# Fitting a helical minibinder to a YceI-like domain

A leucine on one of the target's loops lies between the binder's two contacting helices, touched by both. Nearby are a cluster of aromatic rings and a short helix bearing arginines and a histidine. The target is a lipid/polyisoprenoid-binding YceI-like domain-containing protein from Cytophagales, and the binder has 64 residues.

Target sequence: MKKTIFILFAFLLVSQINFAQDAYKLDNLHTSVRFKVQHLGVALFTGGFDQFEGTLKYAPEKLKDASLTFKVKVNSVNTGNNRRNAHLQKEDFFDAEKYPEMTFKSTYFKKGKNSKDILVDGMLTIRGVTKAVTFKVKDLGARDIPNFGFRRGFTATTQIKRSEFGVNYGLKQKLLGDEVTIEVFTEFIKSK

Starting binder: MEHMTESEAEEALLEMLMAIYYQIAEMIAEAIANGDGELQQELQAIVDDIFDLIYEIDRRKKSQ

Here is the predicted structure of the unmutated complex.
Amino acid sequence: MKKTIFILFAFLLVSQINFAQDAYKLDNLHTSVRFKVQHLGVALFTGGFDQFEGTLKYAPEKLKDASLTFKVKVNSVNTGNNRRNAHLQKEDFFDAEKYPEMTFKSTYFKKGKNSKDILVDGMLTIRGVTKAVTFKVKDLGARDIPNFGFRRGFTATTQIKRSEFGVNYGLKQKLLGDEVTIEVFTEFIKSK
Amino acid sequence: MEHMTESEAEEALLEMLMAIYYQIAEMIAEAIANGDGELQQELQAIVDDIFDLIYEIDRRKKSQ
């Protein structure tokens, strides 16, 4: 009886130690940050950013303690066209000279409708304007691959109105729509 | 006057490019409706280039 009580107590102590959040760093090579805007509702003006960084604290059973910081270098904008890349950096768009980075800082992680779905609330800053935004996130699961580390994949999507961030070119002339779809695919590597 | 000023020529070009832009957008909508993904992609590339030229003209006008 005394030995049985000791074993149960030791088991409870070990299980409490195992609830710490894991720290992750973004794998830039297996991550994409893309945006889509419609021309007159039918054609898609698309692009991405090639330089970004992110840190994640995450455990799927403890979302309340999770946190994400994500930064994107505006001058890494890549539409596949050098002239268009330069245009998007001008003051009528991102104004990269004055606002060289876009950022997202999470405030709250909560479960979505399905077991793998997560809603991530946070503060998105574009062109010096900060707005509350929610990303719809899917946890794609974890993998432990020999020589490549413990990895966790996510997809994240949201829609914003670029006018709310002061990115107004083309709205008055109906050249580009106001709604922007943001699509992010990430792999995060567990820090040692 | 037989010749337009540079500003008048740029405004006329801008109006023509805007009209072409809207026409191509209609053609893209029709390509989508017809399931012509190859034509859709070609027309989308063209409309993107026209947008870039419209912006360049607008930017030059603001700097004048």
């Amino acid at each position: 009886m005394k030995k049985t009580i000791f074993i149960l107590f030791a088991f409870l102590l070990v299980s409490q130690i195992n609830f710490a959040q894991d720290a992750y760093k973004l794998d830039n090579l297996h991550t994409s940050v893309r945006f889509k805007v419609q021309h007159l509702g039918v054609a898609l003006f698309t692009g991405g950013f090639d330089q970004f960084e992110g840190t994640l604290k995450y455990a799927p059973e403890k979302l309340k303690d999770a946190s994400l910081t994500f930064k994107v270098k505006v001058n890494s904008v890549n539409t596949g066209n050098n002239r268009r890349n330069a245009h998007l950096q001008k003051e009528d768009f991102f104004d990269a000279e004055k606002y060289p980075e876009m950022t997202f800082k999470s405030t709250y992680f909560k479960k979505g409708k399905n077991s793998k779905d997560i809603l991530v609330d946070g503060m998105l800053t574009i062109r010096g304007v900060t707005k509350a935004v929610t990303f719809k996130v899917k946890d794609l699961g974890a993998r432990d691959i020999p020589n490549f580390g413990f990895r966790r994949g996510f997809t994240a999507t949201t829609q914003i109105k670029r006018s709310e961030f002061g990115v107004n070119y083309g709205l008055k002339q109906k050249l580009l729509g106001d709604e922007v779809t943001i699509e992010v695919f990430t792999e995060f590597i567990k820090s040692k | 006057m037989e010749h337009m000023t540079e500003s008048e020529a740029e405004e006329a070009l801008l109006e023509m490019l805007m009209a072409i832009y809207y026409q191509i957008a209609e053609m893209i909508a029709e390509a989508i409706a017809n399931g012509d993904g190859e034509l859709q992609q070609e027309l989308q590339a063209i409309v993107d280039d026209i947008f870039d030229l419209i912006y360049e003209i607008d930017r030059r006008k603001k700097s004048q």

Nothing here has been tested at the bench: the structures and all changes in binding are computed predictions. Each trial applies its swaps together to the best design so far and is compared with that design.

## The aromatic contacts and their neighbours

Trial 1 changes binder Met18 to Ile, Tyr21 to Phe and Tyr55 to Phe, and ranks about the same. Ile18 touches target Leu175 instead of Gln173. Phe21 loses the hydrogen bonds to target His39 and the Leu175 backbone but rests against both residues. Phe55 loses its bond to target Asp92, which gains a salt bridge from binder Arg59. The rings may matter more than their hydroxyls. The starting design stays.

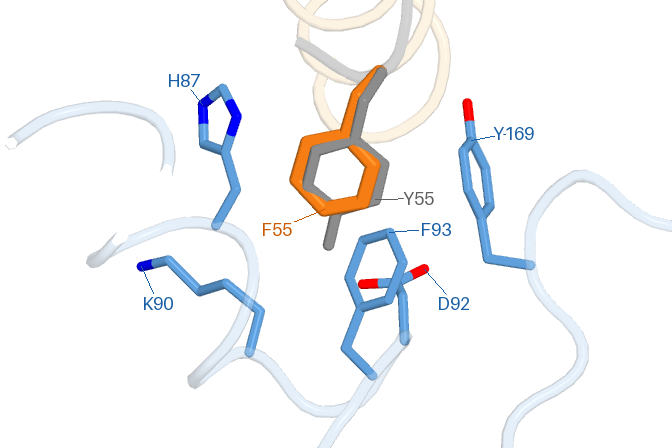
Tyr55 to Phe beside target His87, Lys90, Asp92, Phe93 and Tyr169, with the old side chain gray, the new one orange and target residues blue. Dashes in these pictures mark polar contacts in a single prediction; some don't hold up in repeat predictions, and the text doesn't count them.

Trial 2 swaps Phe51 to Met and Ile54 to Val, and ranks far worse. The variant cannot be placed reliably on the target, so only the old contacts guide us. Phe51 nestles among target Phe45, Phe93, Tyr169, Leu175 and Leu176, while Ile54 leans on Leu175. A flexible chain and a shorter branch probably fill this hydrophobic patch less well.

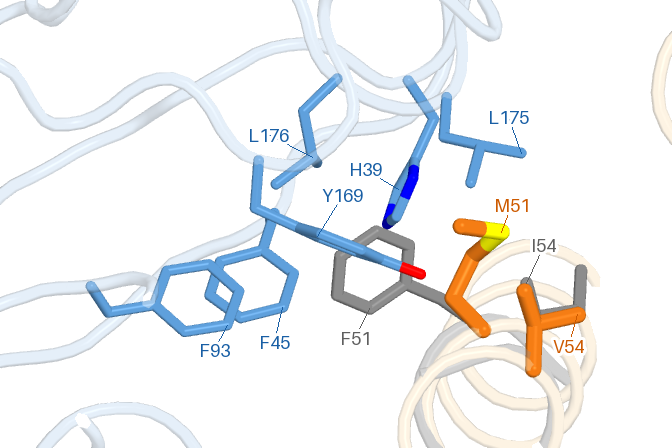
Phe51 to Met and Ile54 to Val, overlaid on the earlier pose, near target Phe45, Phe93, Tyr169 and Leu175.

With Met18 to Arg and Tyr22 to Glu, trial 3 is expected to be a much weaker binder, and its position is uncertain. Met18 originally touches target Gln173, while Tyr22 lies against Leu40 and bonds to the Gln173 backbone. Charged replacements may suit these partly nonpolar surroundings poorly.

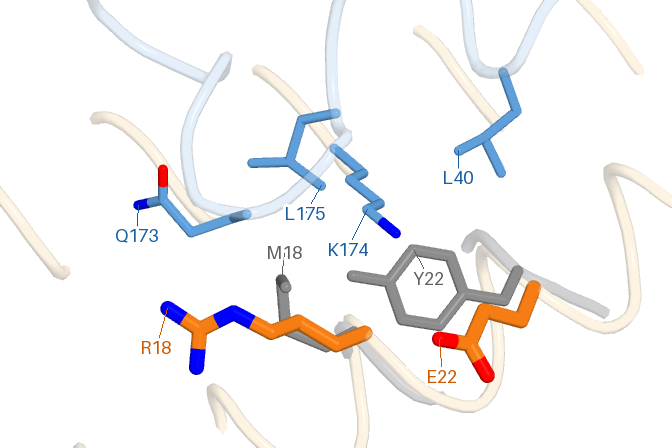
Met18 to Arg and Tyr22 to Glu, overlaid on the earlier pose, near target Leu40, Gln173 and Leu175.

Trial 4 combines Tyr21 to Asn, Asp52 to Lys and Tyr55 to Pro. It ranks far worse, with no dependable docking. Any of these could be responsible: Asn removes the ring beside target Leu175, Lys puts a positive charge where Asp52 pairs with target Arg84, and proline tends to break helices.

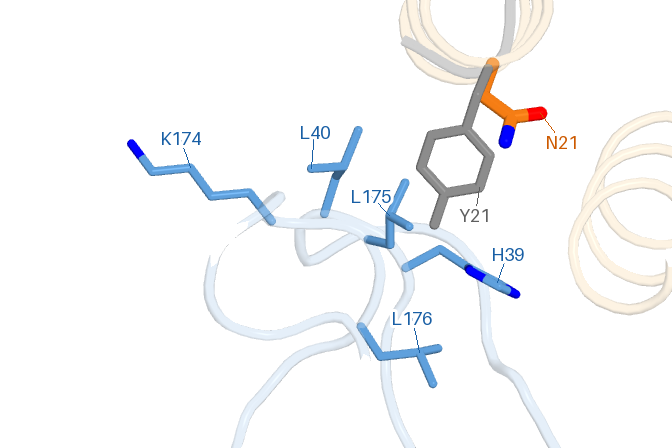
Tyr21 to Asn, overlaid on the earlier pose, near target His39, Leu40 and Leu175.

In trial 5, Tyr21 to His and Tyr55 to Phe give a much weaker predicted binder that finds no clear placement. Phe55 was tolerated in trial 1, albeit with different companions, so suspicion falls on His21. Its smaller, more polar ring may cover target Leu40 and Leu175 poorly.

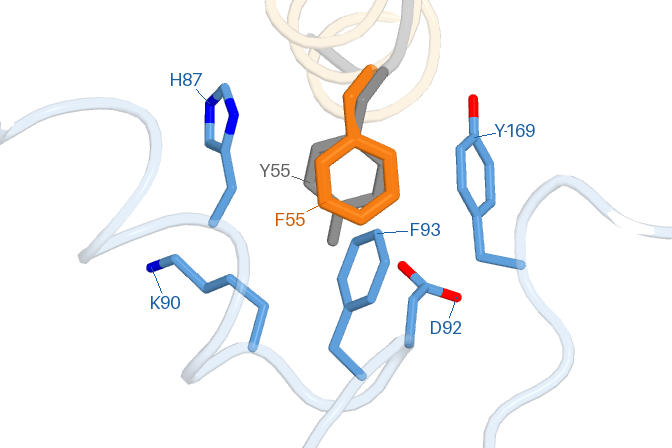
Tyr55 to Phe, overlaid on the earlier pose, near target His87, Asp92, Phe93 and Tyr169.

## The target's basic helix and the flanks of the site

Trial 6 swaps Ile28 to His, Leu53 to Asp and Glu56 to Asp, and ranks better. Leu53 had no consistent partner, whereas Asp53 forms a salt bridge with target Arg83. Asp56 also pairs with Arg83 and preserves the hydrogen bond to His87. Ile28 only grazed target Val42 and Ala43, but His28 rests on Leu44, as binder Val47 now does. Charge matching plausibly helps, though no swap is tested alone. All three carry forward into the new best design so far.

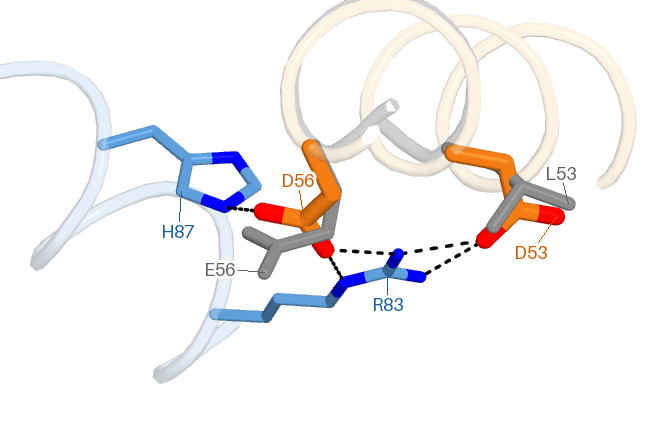
Leu53 to Asp and Glu56 to Asp beside target Arg83 and His87.

Trial 7 makes Tyr22 to Phe and Lys62 to Arg, and the result ranks far worse. No trustworthy complex emerges. Phe cannot make Tyr22's hydrogen bond to the target's Gln173 backbone, and Arg reshapes the side chain that pairs with target Asp92. Both swaps are chemically mild, and the contacts do not fully explain so large a drop.

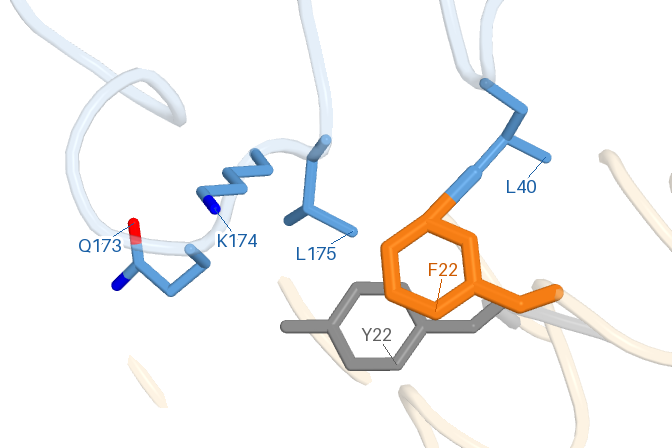
Tyr22 to Phe beside target Leu40, Gln173, Lys174 and Leu175.

Phe51 to His and Asp56 to Ala, in trial 8, are expected to give a much weaker binder. The binding arrangement becomes unclear. His brings polar nitrogens into the hydrophobic patch around target Phe45 and Leu176, and Ala cannot keep Asp56's links to Arg83 and His87. Either loss could matter.

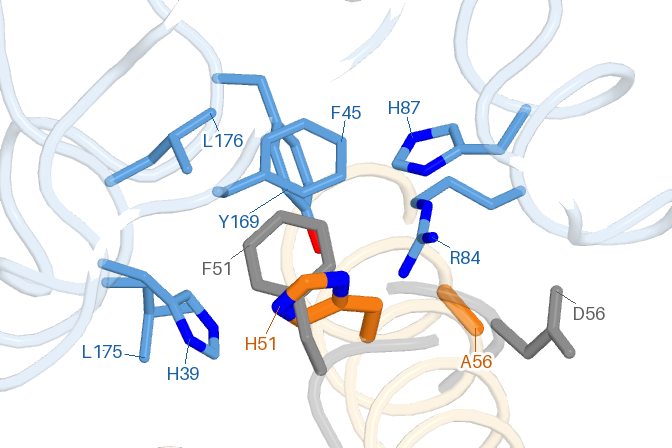
Phe51 to His and Asp56 to Ala, with target Phe45, Arg84, His87, Tyr169 and Leu176.

Trial 9 introduces Val47 to His, Tyr55 to Met and Asp56 to Glu. The variant ranks far worse and has no reliable position. A polar ring replaces the valine against target Leu44, and Met removes the ring lying among target His87, Phe93 and Tyr169. Glu56 worked in the starting design, making it a less obvious suspect.

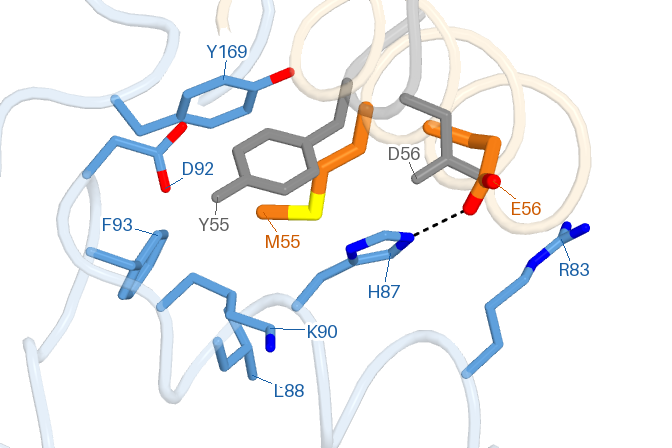
Tyr55 to Met and Asp56 to Glu near target Arg83, His87, Asp92, Phe93 and Tyr169.

Trial 10, with Ala29 to Trp, Gln44 to Ile and Asp56 to Glu, also ranks far worse, leaving the docking unresolved. Ala29 just brushes target Val42, where tryptophan may lack room. Ile cannot reproduce the side-chain hydrogen bonding available to binder Gln44, which engages the backbone of target Leu44. Glu56 recurs, so a cost from lengthening that acid remains possible.

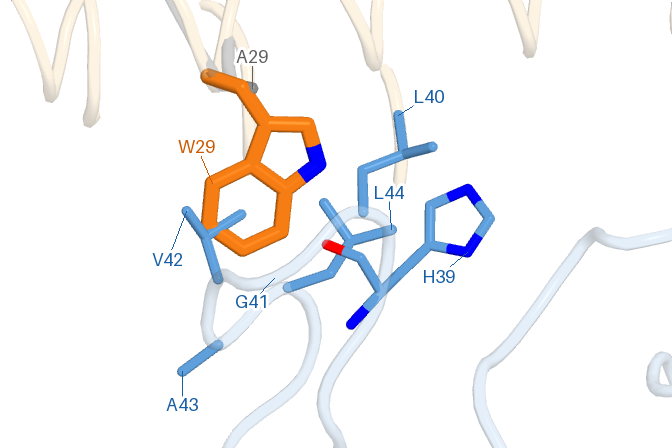
Ala29 to Trp, overlaid on the earlier pose, near target Leu40, Gly41, Val42 and Ala43.

## Around target Leu175

Trial 11 swaps Tyr21 to Trp, Phe51 to Tyr and Asp52 to Glu, and is expected to be a weaker binder. Trp21 reaches target Leu44 and still touches Leu175, but loses the bond to its backbone. Tyr51 loses contact with target Phe93, while Glu52 keeps all of Asp52's partners. The salt bridge from binder Lys62 to target Asp92 also disappears, as does Asp48's backbone hydrogen bond with Arg84. The enlarged rings may disturb the fit.

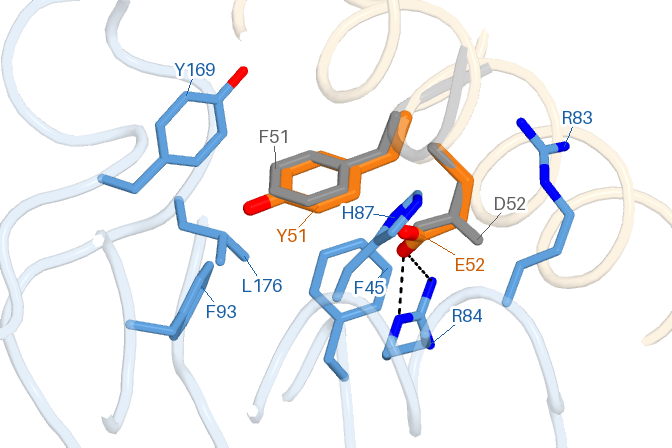
Phe51 to Tyr and Asp52 to Glu near target Phe45, Arg84, His87, Phe93 and Tyr169.

For trial 12, Ile54 to Glu and Tyr55 to Glu, the ranking is far worse and the placement doubtful. Both residues formerly covered nonpolar surface, at target Leu175 and Phe93 respectively. Burying carboxylates there is probably costly, and Glu55 could also repel target Asp92.

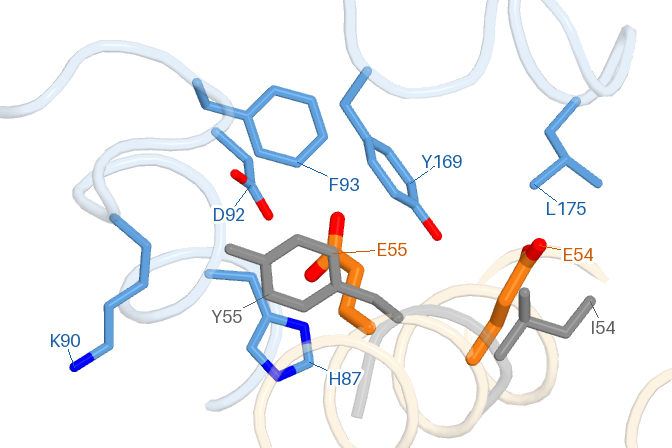
Ile54 to Glu and Tyr55 to Glu, overlaid on the earlier pose, near target Asp92, Phe93, Tyr169 and Leu175.

Trial 13 pairs Met18 to Arg with Gln44 to Asn and yields a much weaker predicted binder, with no convincing fit. Asn may be too short to reach the backbone of target Leu44. Arg18, beside target Gln173, also featured in trial 3, which casts suspicion on it without isolating its effect.

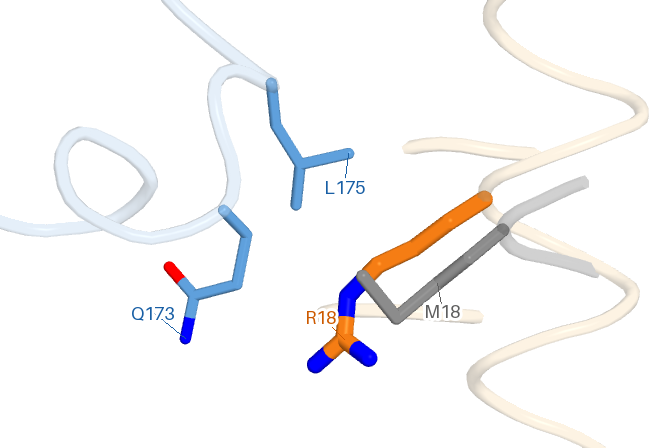
Met18 to Arg beside target Gln173 and Leu175.

## Around target Arg84 and the polar rim

Trial 14 changes Asp48 to Leu and Ile57 to Thr, and ranks far better. Asp48 formed a salt bridge and a backbone hydrogen bond with target Arg84. Leu48 gives these up but stays against Arg84 and reaches Leu44 and Phe45. Meanwhile, binder Asp49 takes up a salt bridge with Arg84, and Tyr22 gains contact with target Leu175.

Position 57 has no regular target partner before or after, so Leu48 is the likelier cause, although it is not tested alone. It appears to extend the hydrophobic interface while a neighbour satisfies the arginine's charge. Both swaps carry forward into the best design so far.

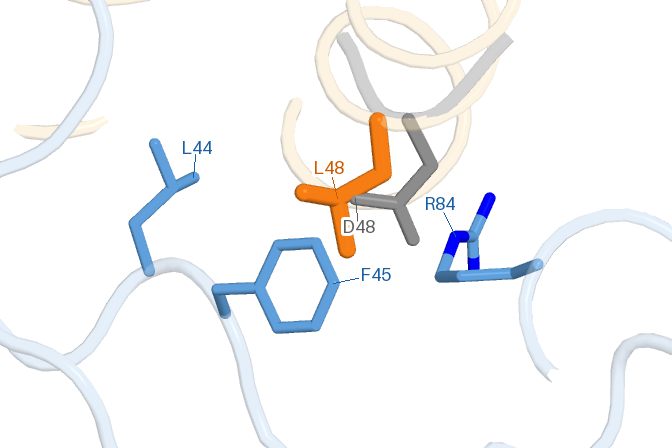
Asp48 to Leu beside target Leu44, Phe45 and Arg84.

Trial 15 brings Ile32 to Tyr, Tyr55 to Glu and Asp58 to Pro. It ranks far worse, and the binder's location is uncertain. Tyr may crowd target Val42, which Ile32 touches, and Glu55 again removes an aromatic ring. Proline would forfeit Asp58's hydrogen bonds to target Tyr169 and Gln173 and could bend the helix.

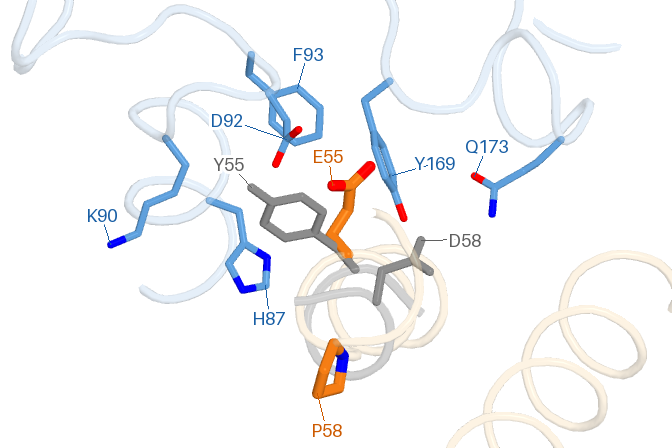
Tyr55 to Glu and Asp58 to Pro, overlaid on the earlier pose, near target Asp92, Phe93, Tyr169 and Gln173.

After Asp49 to Trp and Asp53 to Asn, trial 16 is expected to be a much weaker binder, without a credible bound arrangement. The swaps remove the charges paired with target Arg84 and Arg83, respectively. That suggests these salt bridges matter, though tryptophan's bulk could also interfere.

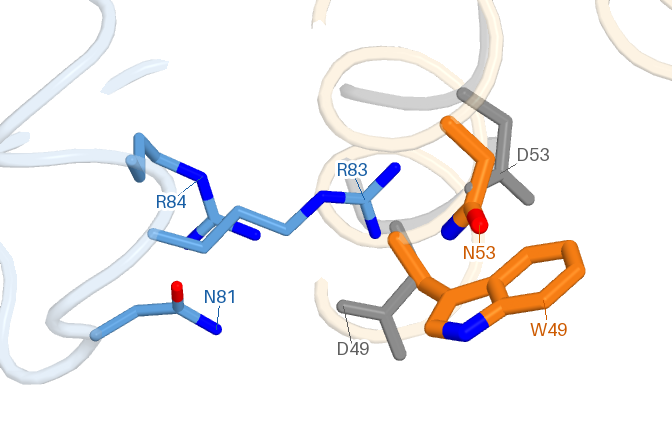
Asp49 to Trp and Asp53 to Asn, overlaid on the earlier pose, near target Asn81, Arg83 and Arg84.

## The interface as a whole

The best design overall comes from trial 14 and carries His28, Leu48, Asp53, Asp56 and Thr57. It ranks far better than the start, and its interface is predicted with confidence.

Final binder: MEHMTESEAEEALLEMLMAIYYQIAEMHAEAIANGDGELQQELQAIVLDIFDDIYDTDRRKKSQ

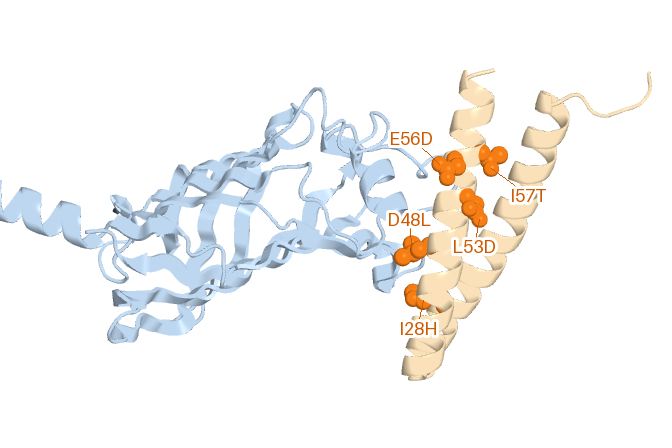
The final complex, with the target pale blue, the binder pale orange and side chains that differ from the start as orange spheres.

The predictions favor a hydrophobic centre: binder Phe51 in the target's aromatic and leucine cluster, Leu48 against Leu44 and Phe45, and Ile54 and an uncharged residue at 18 beside Leu175. Positions 21 and 55 suit a six-membered aromatic ring, Tyr or possibly Phe.

Around this centre, they favor acids at binder 49, 52, 53 and 56, facing target Arg83, Arg84 and His87. They also support retaining the hydrogen bonds of Tyr22, Gln44 and Asp58, and Lys62's salt bridge with target Asp92.

They disfavor charged or polar replacements in the centre, prolines in the second helix, extra bulk near target Val42 and removal of the acids at 49, 53 and 56. Because the swaps always come in groups, these preferences remain inferences about individual positions.